Q: How does a binder grip a site where flexible, charged arginines lie beside exposed hydrophobic side chains and a proline-rich loop? Here a nanobody faces such a surface on a DUF551 domain-containing protein.

Target: MSEWISVKDRLPEVRRIVLAYDAQTNDINFAFRERGSGNFVDCNSDYYLNTITHWMPLPKPPKETNDEQN

Starting nanobody: QVQLQESGGGLVQPGGSLRLSCAASGYTFGIFSLNWVRQAPGEGREWVSGIITNYNIPYYADSVKGRFTIARDNVKNTLYLLMDSLKSDDTAVYYCARSTDSLFDIPYFQYWGQGTQVTVSS

Modelled complex:
Amino acid sequence: MSEWISVKDRLPEVRRIVLAYDAQTNDINFAFRERGSGNFVDCNSDYYLNTITHWMPLPKPPKETNDEQN
Amino acid sequence: QVQLQESGGGLVQPGGSLRLSCAASGYTFGIFSLNWVRQAPGEGREWVSGIITNYNIPYYADSVKGRFTIARDNVKNTLYLLMDSLKSDDTAVYYCARSTDSLFDIPYFQYWGQGTQVTVSS
Repeated sequence: MSEWISVKDRLPEVRRIVLAYDAQTNDINFAFRERGSGNFVDCNSDYYLNTITHWMPLPKPPKETNDEQN
Repeated sequence: QVQLQESGGGLVQPGGSLRLSCAASGYTFGIFSLNWVRQAPGEGREWVSGIITNYNIPYYADSVKGRFTIARDNVKNTLYLLMDSLKSDDTAVYYCARSTDSLFDIPYFQYWGQGTQVTVSS
């Protein structure tokens, strides 16, 4: 189950790179919220992403195989 | 524990090029950012560039876009900053710094190197 978070429920920290989803266009981008305005910025183009509806943290890599981390 | 050590600083003329290195040692599980931060004499720290390690997403301050390139060698566990078209404004101590997540701003950085001096002067 993916854990997409609605921007209506909470926003990510500013200057955290996340996956950002726009339900209007069905696009997913790597994005962050800029300091000051808090607007989502596309990491690739630097354009504002004005219609982001959901976000999620970047998925973490699999655990190291040598030792189990708990 | 995580340790960061910068090298490659020096004196260069305006318009010149320089490559900084940051050797990283120690291990932590998960996503983190590796970053370059600089501090000119009498000024605050300025974030320059960063990269998110597992995704290789580079990002740059506007002041250095098109002139600087951040790169990472995963085999050597080394971060690079390739600096071209250097100006006197680029004179600063350059630090390698690291967060524990995809956060890429100075307040989030937990691990810092000692710094390497870059001086751009004719």

A: It has to cover the nonpolar surface while giving polar groups partners to replace the water they lose. All structures and binding outcomes here are computed, not measured. Numbering runs sequentially along each chain, not by an antibody scheme, and each step is compared with the parent sequence, the best design so far.

Q: The binder's Gly30, in CDR1, has no lasting contact with the target. Is G30W predicted to enhance affinity, reduce it or leave it alone?

A: To reduce it. The variant has no reliable bound pose, so contacts cannot say why.

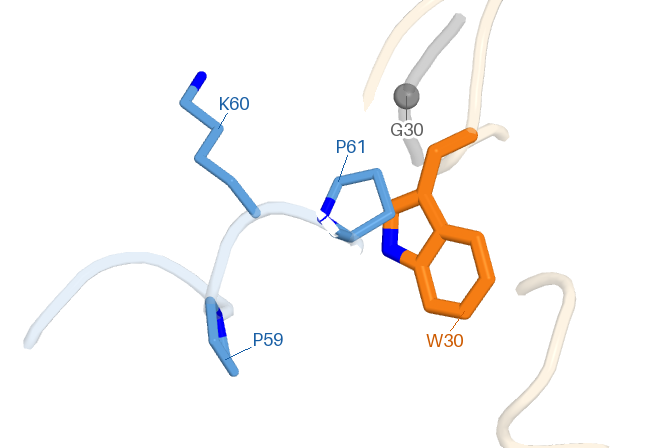
G30W near target Pro59, Lys60 and Pro61, with the old residue gray, the new one orange and the target blue. Here and below, any dashes link polar atoms that lie close in one sampled model; a bond that most other predictions lack is treated as absent in the text.

Q: In CDR3, Leu103 rests against target Arg16. Where does L103E land relative to the parent sequence?

A: Far below it in predicted binding, with no clear pose. Glutamate might seem a natural partner for arginine, but this position probably needs nonpolar contact with the arginine's carbon chain.

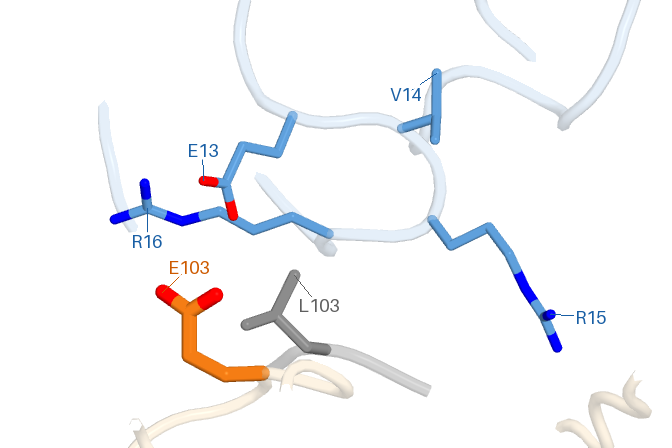
L103E beside target Glu13, Val14, Arg15 and Arg16.

Q: Tyr108 in CDR3 hydrogen-bonds to the backbone of target Val14. Is Y108Q good or bad for binding?

A: Very bad, by the prediction, and the placement becomes uncertain. Glutamine can hydrogen-bond too, but may be too short and flexible to make this one.

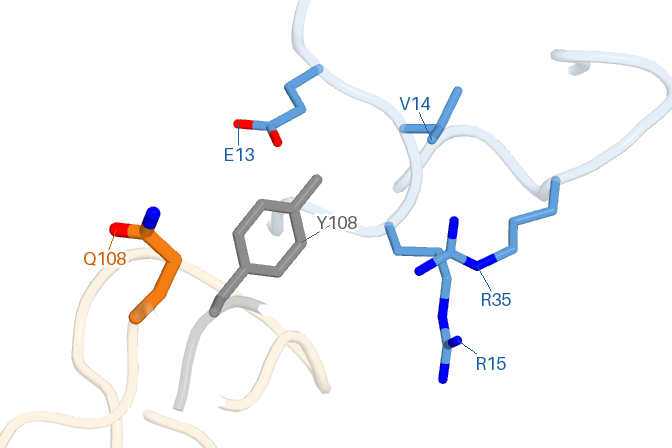
Y108Q with target Glu13, Val14, Arg15 and Arg35.

Q: Ile57 in CDR2 touches target Ile17, Phe30 and Cys43. How would you categorise I57L?

A: As affinity-neutral in the model, so the parent sequence stays. Leucine keeps target Ile17 and Phe30 but loses Cys43, apparently at little cost.

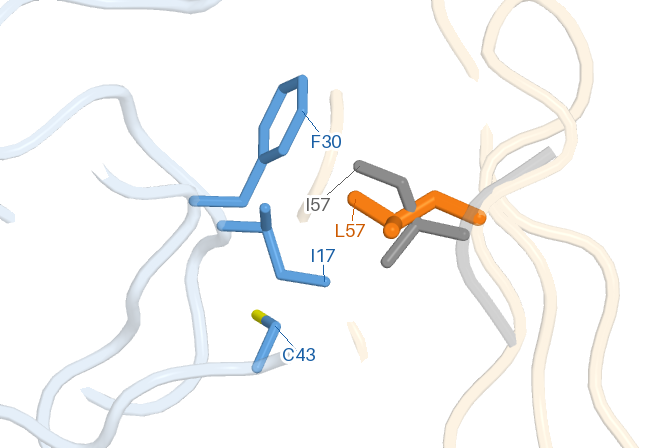
I57L among target Ile17, Phe30 and Cys43.

Q: CDR1's Phe29 lies against target Pro61. Does F29H land above or below the parent sequence?

A: Its predicted binding is lower, and no dependable pose emerges. Histidine's smaller, more polar ring is probably a poorer cover for proline.

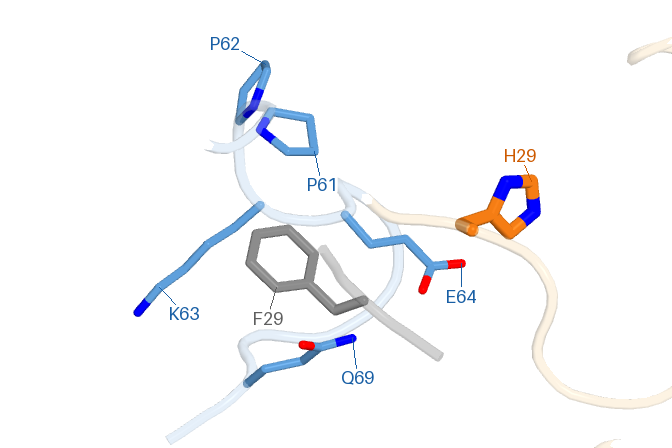
F29H laid onto the parent's pose, near target Pro61, Pro62 and Gln69.

Q: Tyr55 in CDR2 contacts target Phe30 and Leu58 and hydrogen-bonds to the Pro59 backbone. Good or bad for binding: Y55F?

A: Predicted to be bad, with the pose left in doubt. Only the hydroxyl is removed, which suggests that its hydrogen bond matters.

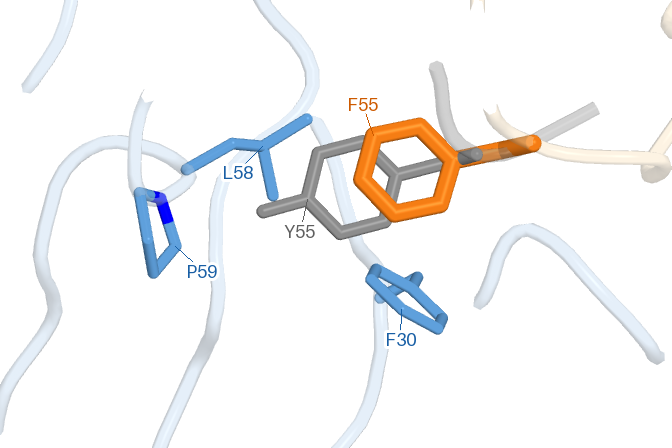
Y55F laid onto the parent's pose, with target Phe30, Leu58 and Pro59.

Q: Ser102 in CDR3 sits against target Ile17, bonding to that residue's backbone through both its own backbone and its hydroxyl. Which category fits S102N?

A: Affinity-reducing, as computed. Asparagine hydrogen-bonds to target Arg16 and the Ile17 backbone, but the packing and the backbone-to-backbone bond disappear. The larger side chain may hold the main chains apart.

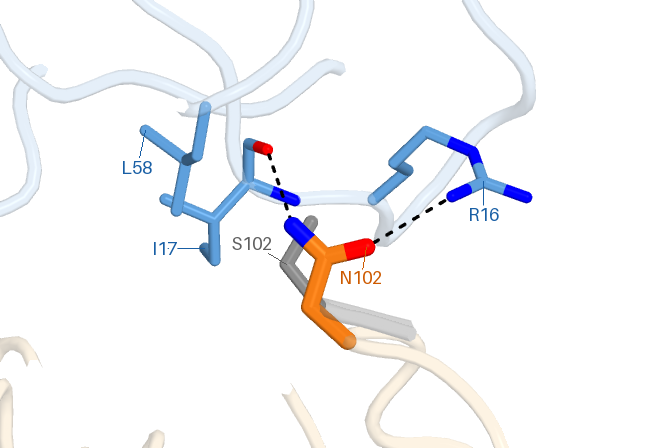
S102N with target Arg16, Ile17 and Leu58.

Q: Asn54 in CDR2 touches target Pro61. Where does N54F land?

A: Above the parent sequence in predicted binding, so the swap is carried forward. Phe54 still meets target Pro61, and an aromatic face probably suits that ring better than an amide does. Binder Tyr55 also gains packing against target Pro59, while binder Asp62 comes near target Asp46, a possible repulsion.

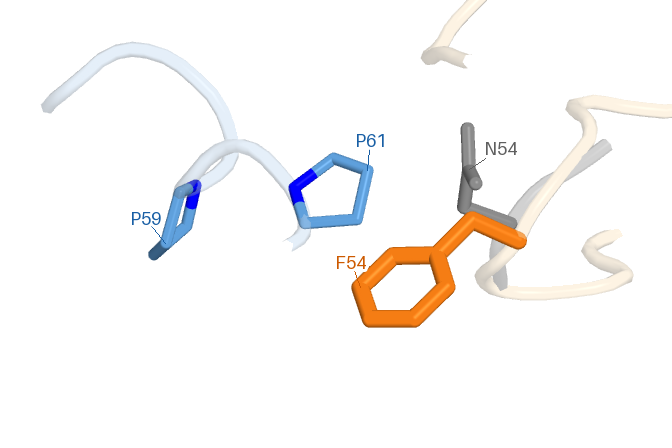
N54F beside target Pro59 and Pro61.

Q: The binder's Tyr59, in CDR2, leans on target Phe32 and Asp46 and hydrogen-bonds to the latter. Is Y59W good or bad?

A: Bad for predicted binding. Tryptophan touches target Phe32 and Cys43 but gives up Asp46, and the bigger ring apparently cannot repay the lost hydrogen bond.

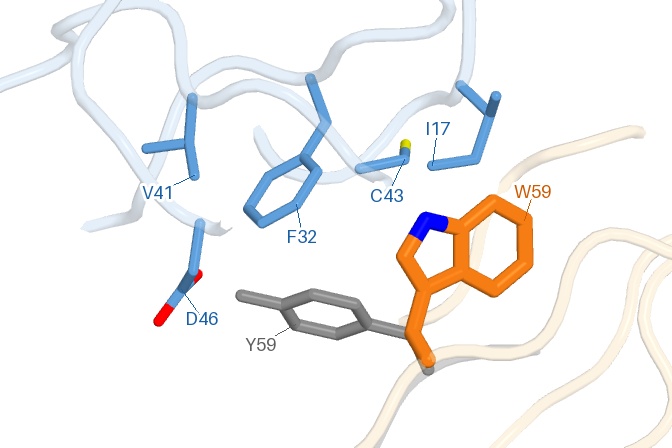
Y59W with target Phe32, Cys43 and Asp46.

Q: Binder Leu103 still rests on target Arg16. Is L103F affinity-enhancing, reducing or neutral?

A: Predicted to be enhancing, and it joins N54F in the parent sequence. Phe103 reaches target Glu13 as well as Arg16. Elsewhere, binder Ser102 gains target Leu58, and binder Ile31 loses a contact with target Pro61. Given the glutamate result, a broad nonpolar face seems to suit the stems of these charged side chains.

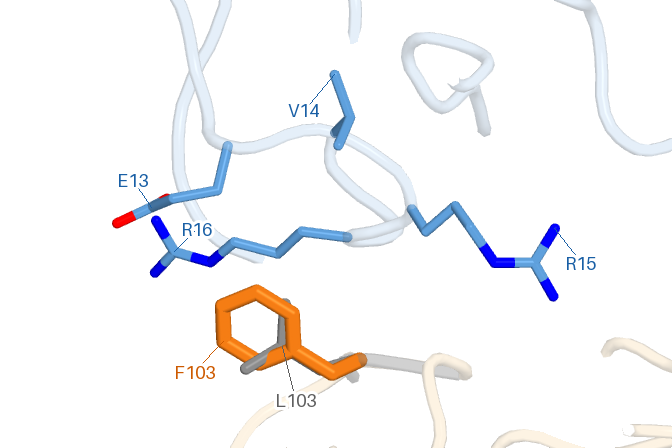
L103F beside target Glu13, Val14, Arg15 and Arg16.

Q: Phe104 in CDR3 nestles among target Arg15, Ile17 and Phe32, and its backbone hydrogen-bonds to Arg15. Where does F104K stand against the parent sequence?

A: Far below it in computed binding, without a trustworthy pose. Lysine would probably put a positive charge on a hydrophobic patch, right beside an arginine.

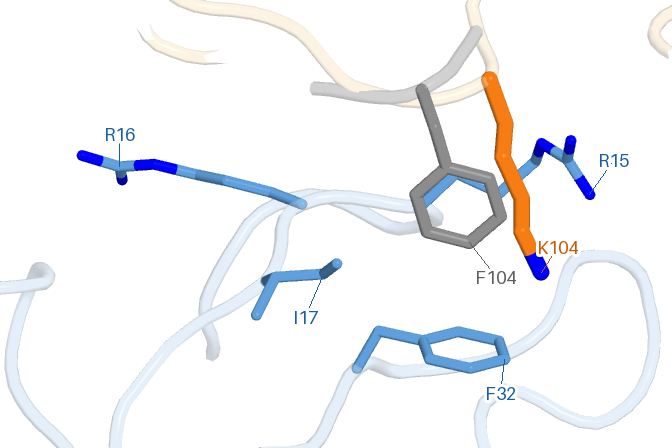
F104K laid onto the parent's pose, with target Arg15, Arg16, Ile17 and Phe32.

Q: Binder Ile57 now touches just Phe30 and Cys43 on the target. Good or bad for binding: I57M?

A: Bad, the prediction says. Methionine adds target Ile17, and binder Ile31 regains target Pro61, so the contacts don't explain it. The cost of ordering a more flexible side chain is one possibility.

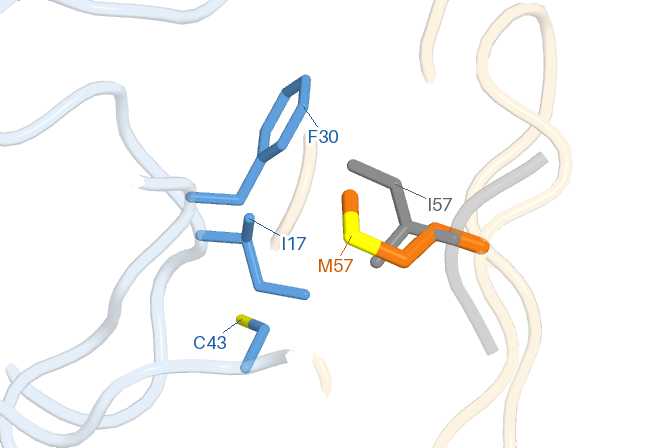
I57M among target Ile17, Phe30 and Cys43.

Q: Back at binder Phe104, with its contacts to target Arg15, Ile17 and Phe32, how would you class F104I?

A: As affinity-enhancing in the model, and the swap is kept. Isoleucine retains those contacts and the backbone hydrogen bonds. Binder Ile31 picks up target Pro61 and binder Tyr59 picks up target Cys43, while binder Ser102 loses target Leu58. Set beside lysine, this suggests a hydrophobic position where a smaller side chain lets its neighbours settle.

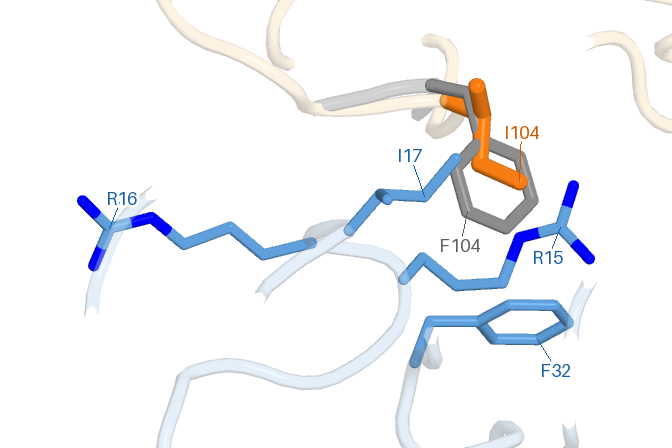
F104I with target Arg15, Arg16, Ile17 and Phe32.

Q: Tyr27 in CDR1 only grazes target Asn70. Where does Y27L land?

A: On par in predicted binding, so it is not adopted. Leucine makes no persistent contact, and this edge position probably contributes little.

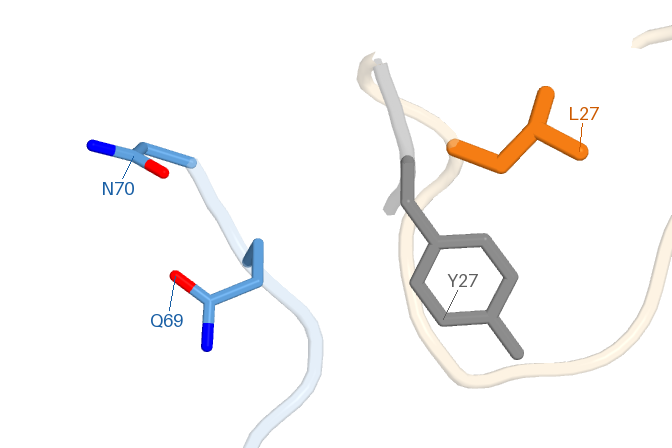
Y27L near target Gln69 and Asn70.

Q: Ile31 in CDR1 lies along target Leu58, Lys60 and Pro61. Is I31M good or bad for binding?

A: Neither, as predicted, and isoleucine stays. Methionine keeps only target Leu58, and binder Phe29 loses target Pro61. Why those losses cost so little is unclear.

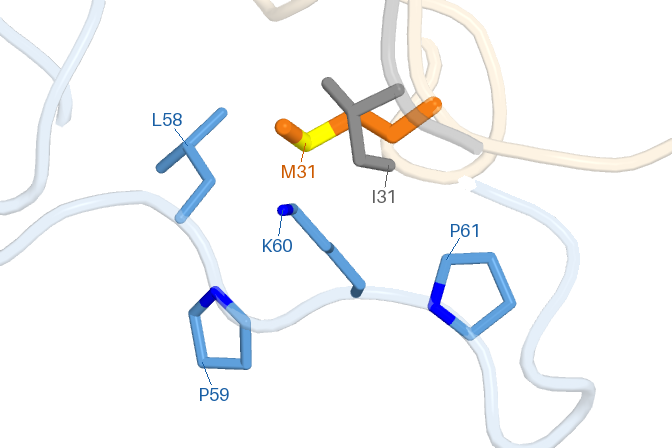
I31M alongside target Leu58, Pro59, Lys60 and Pro61.

Q: Binder Ser102 still pairs with the backbone of target Ile17. How do you categorise S102I?

A: As strongly affinity-reducing in the prediction, with no convincing pose. Isoleucine removes the hydroxyl and adds branched bulk. Together with asparagine, it suggests there is little room here.

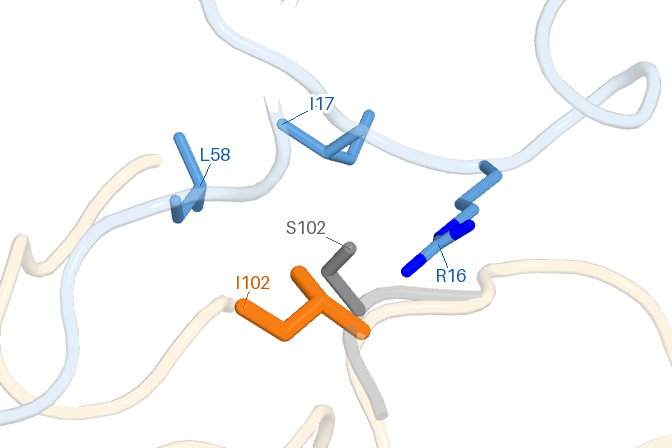
S102I with target Arg16, Ile17 and Leu58.

Q: Ile52 in CDR2 contacts target Ile17. Where does I52L land relative to the parent sequence?

A: Below it in expected binding. Leucine touches the same residue, so the contacts give no reason, though its different branching may fit less snugly.

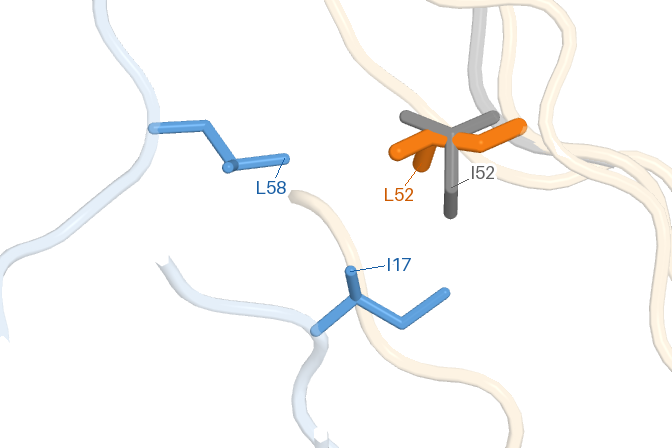
I52L near target Ile17 and Leu58.

Q: Which design comes out best overall?

A: N54F/L103F/F104I, which is predicted to bind far better than the starting nanobody and has a confidently modelled interface.

Its sequence: QVQLQESGGGLVQPGGSLRLSCAASGYTFGIFSLNWVRQAPGEGREWVSGIITFYNIPYYADSVKGRFTIARDNVKNTLYLLMDSLKSDDTAVYYCARSTDSFIDIPYFQYWGQGTQVTVSS

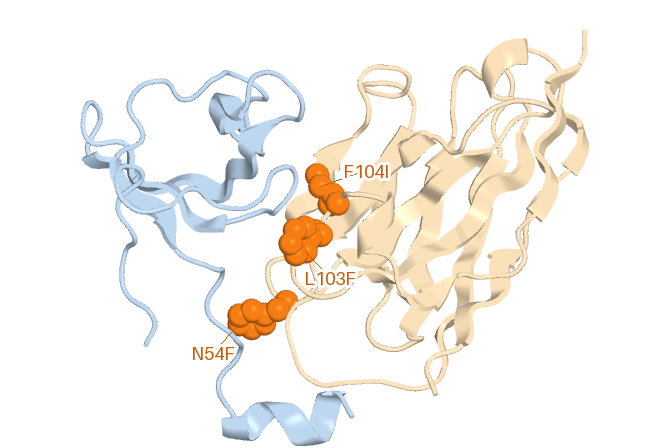
The final complex, with the target pale blue, the binder pale orange and the N54F/L103F/F104I side chains as orange spheres.

Q: So what does this target want from a binder?

A: The predictions favor a CDR3 that pairs its backbone with target Arg15 and Ile17, using a small serine at 102, an aromatic ring at 103 and a compact hydrophobic side chain at 104. Tyrosine is preferred to glutamine at 108. Binder Asp101, Asp105 and Lys65 form modelled salt bridges with target Arg16, Arg35 and Asp46 respectively, though no swap tests them.

In the other binder loops, the predictions favor phenylalanines at 29 and 54 against target Pro61, and tyrosines at 55 and 59, whose hydroxyls reach the target's Pro59 backbone and Asp46. Binder position 52 prefers isoleucine, and 57 takes isoleucine or leucine over methionine, while 27 and 31 tolerate the swaps tried. On this evidence, a binder should avoid charge at 103 or 104, added bulk at 102, tryptophan at 30 and the loss of those tyrosine hydrogen bonds.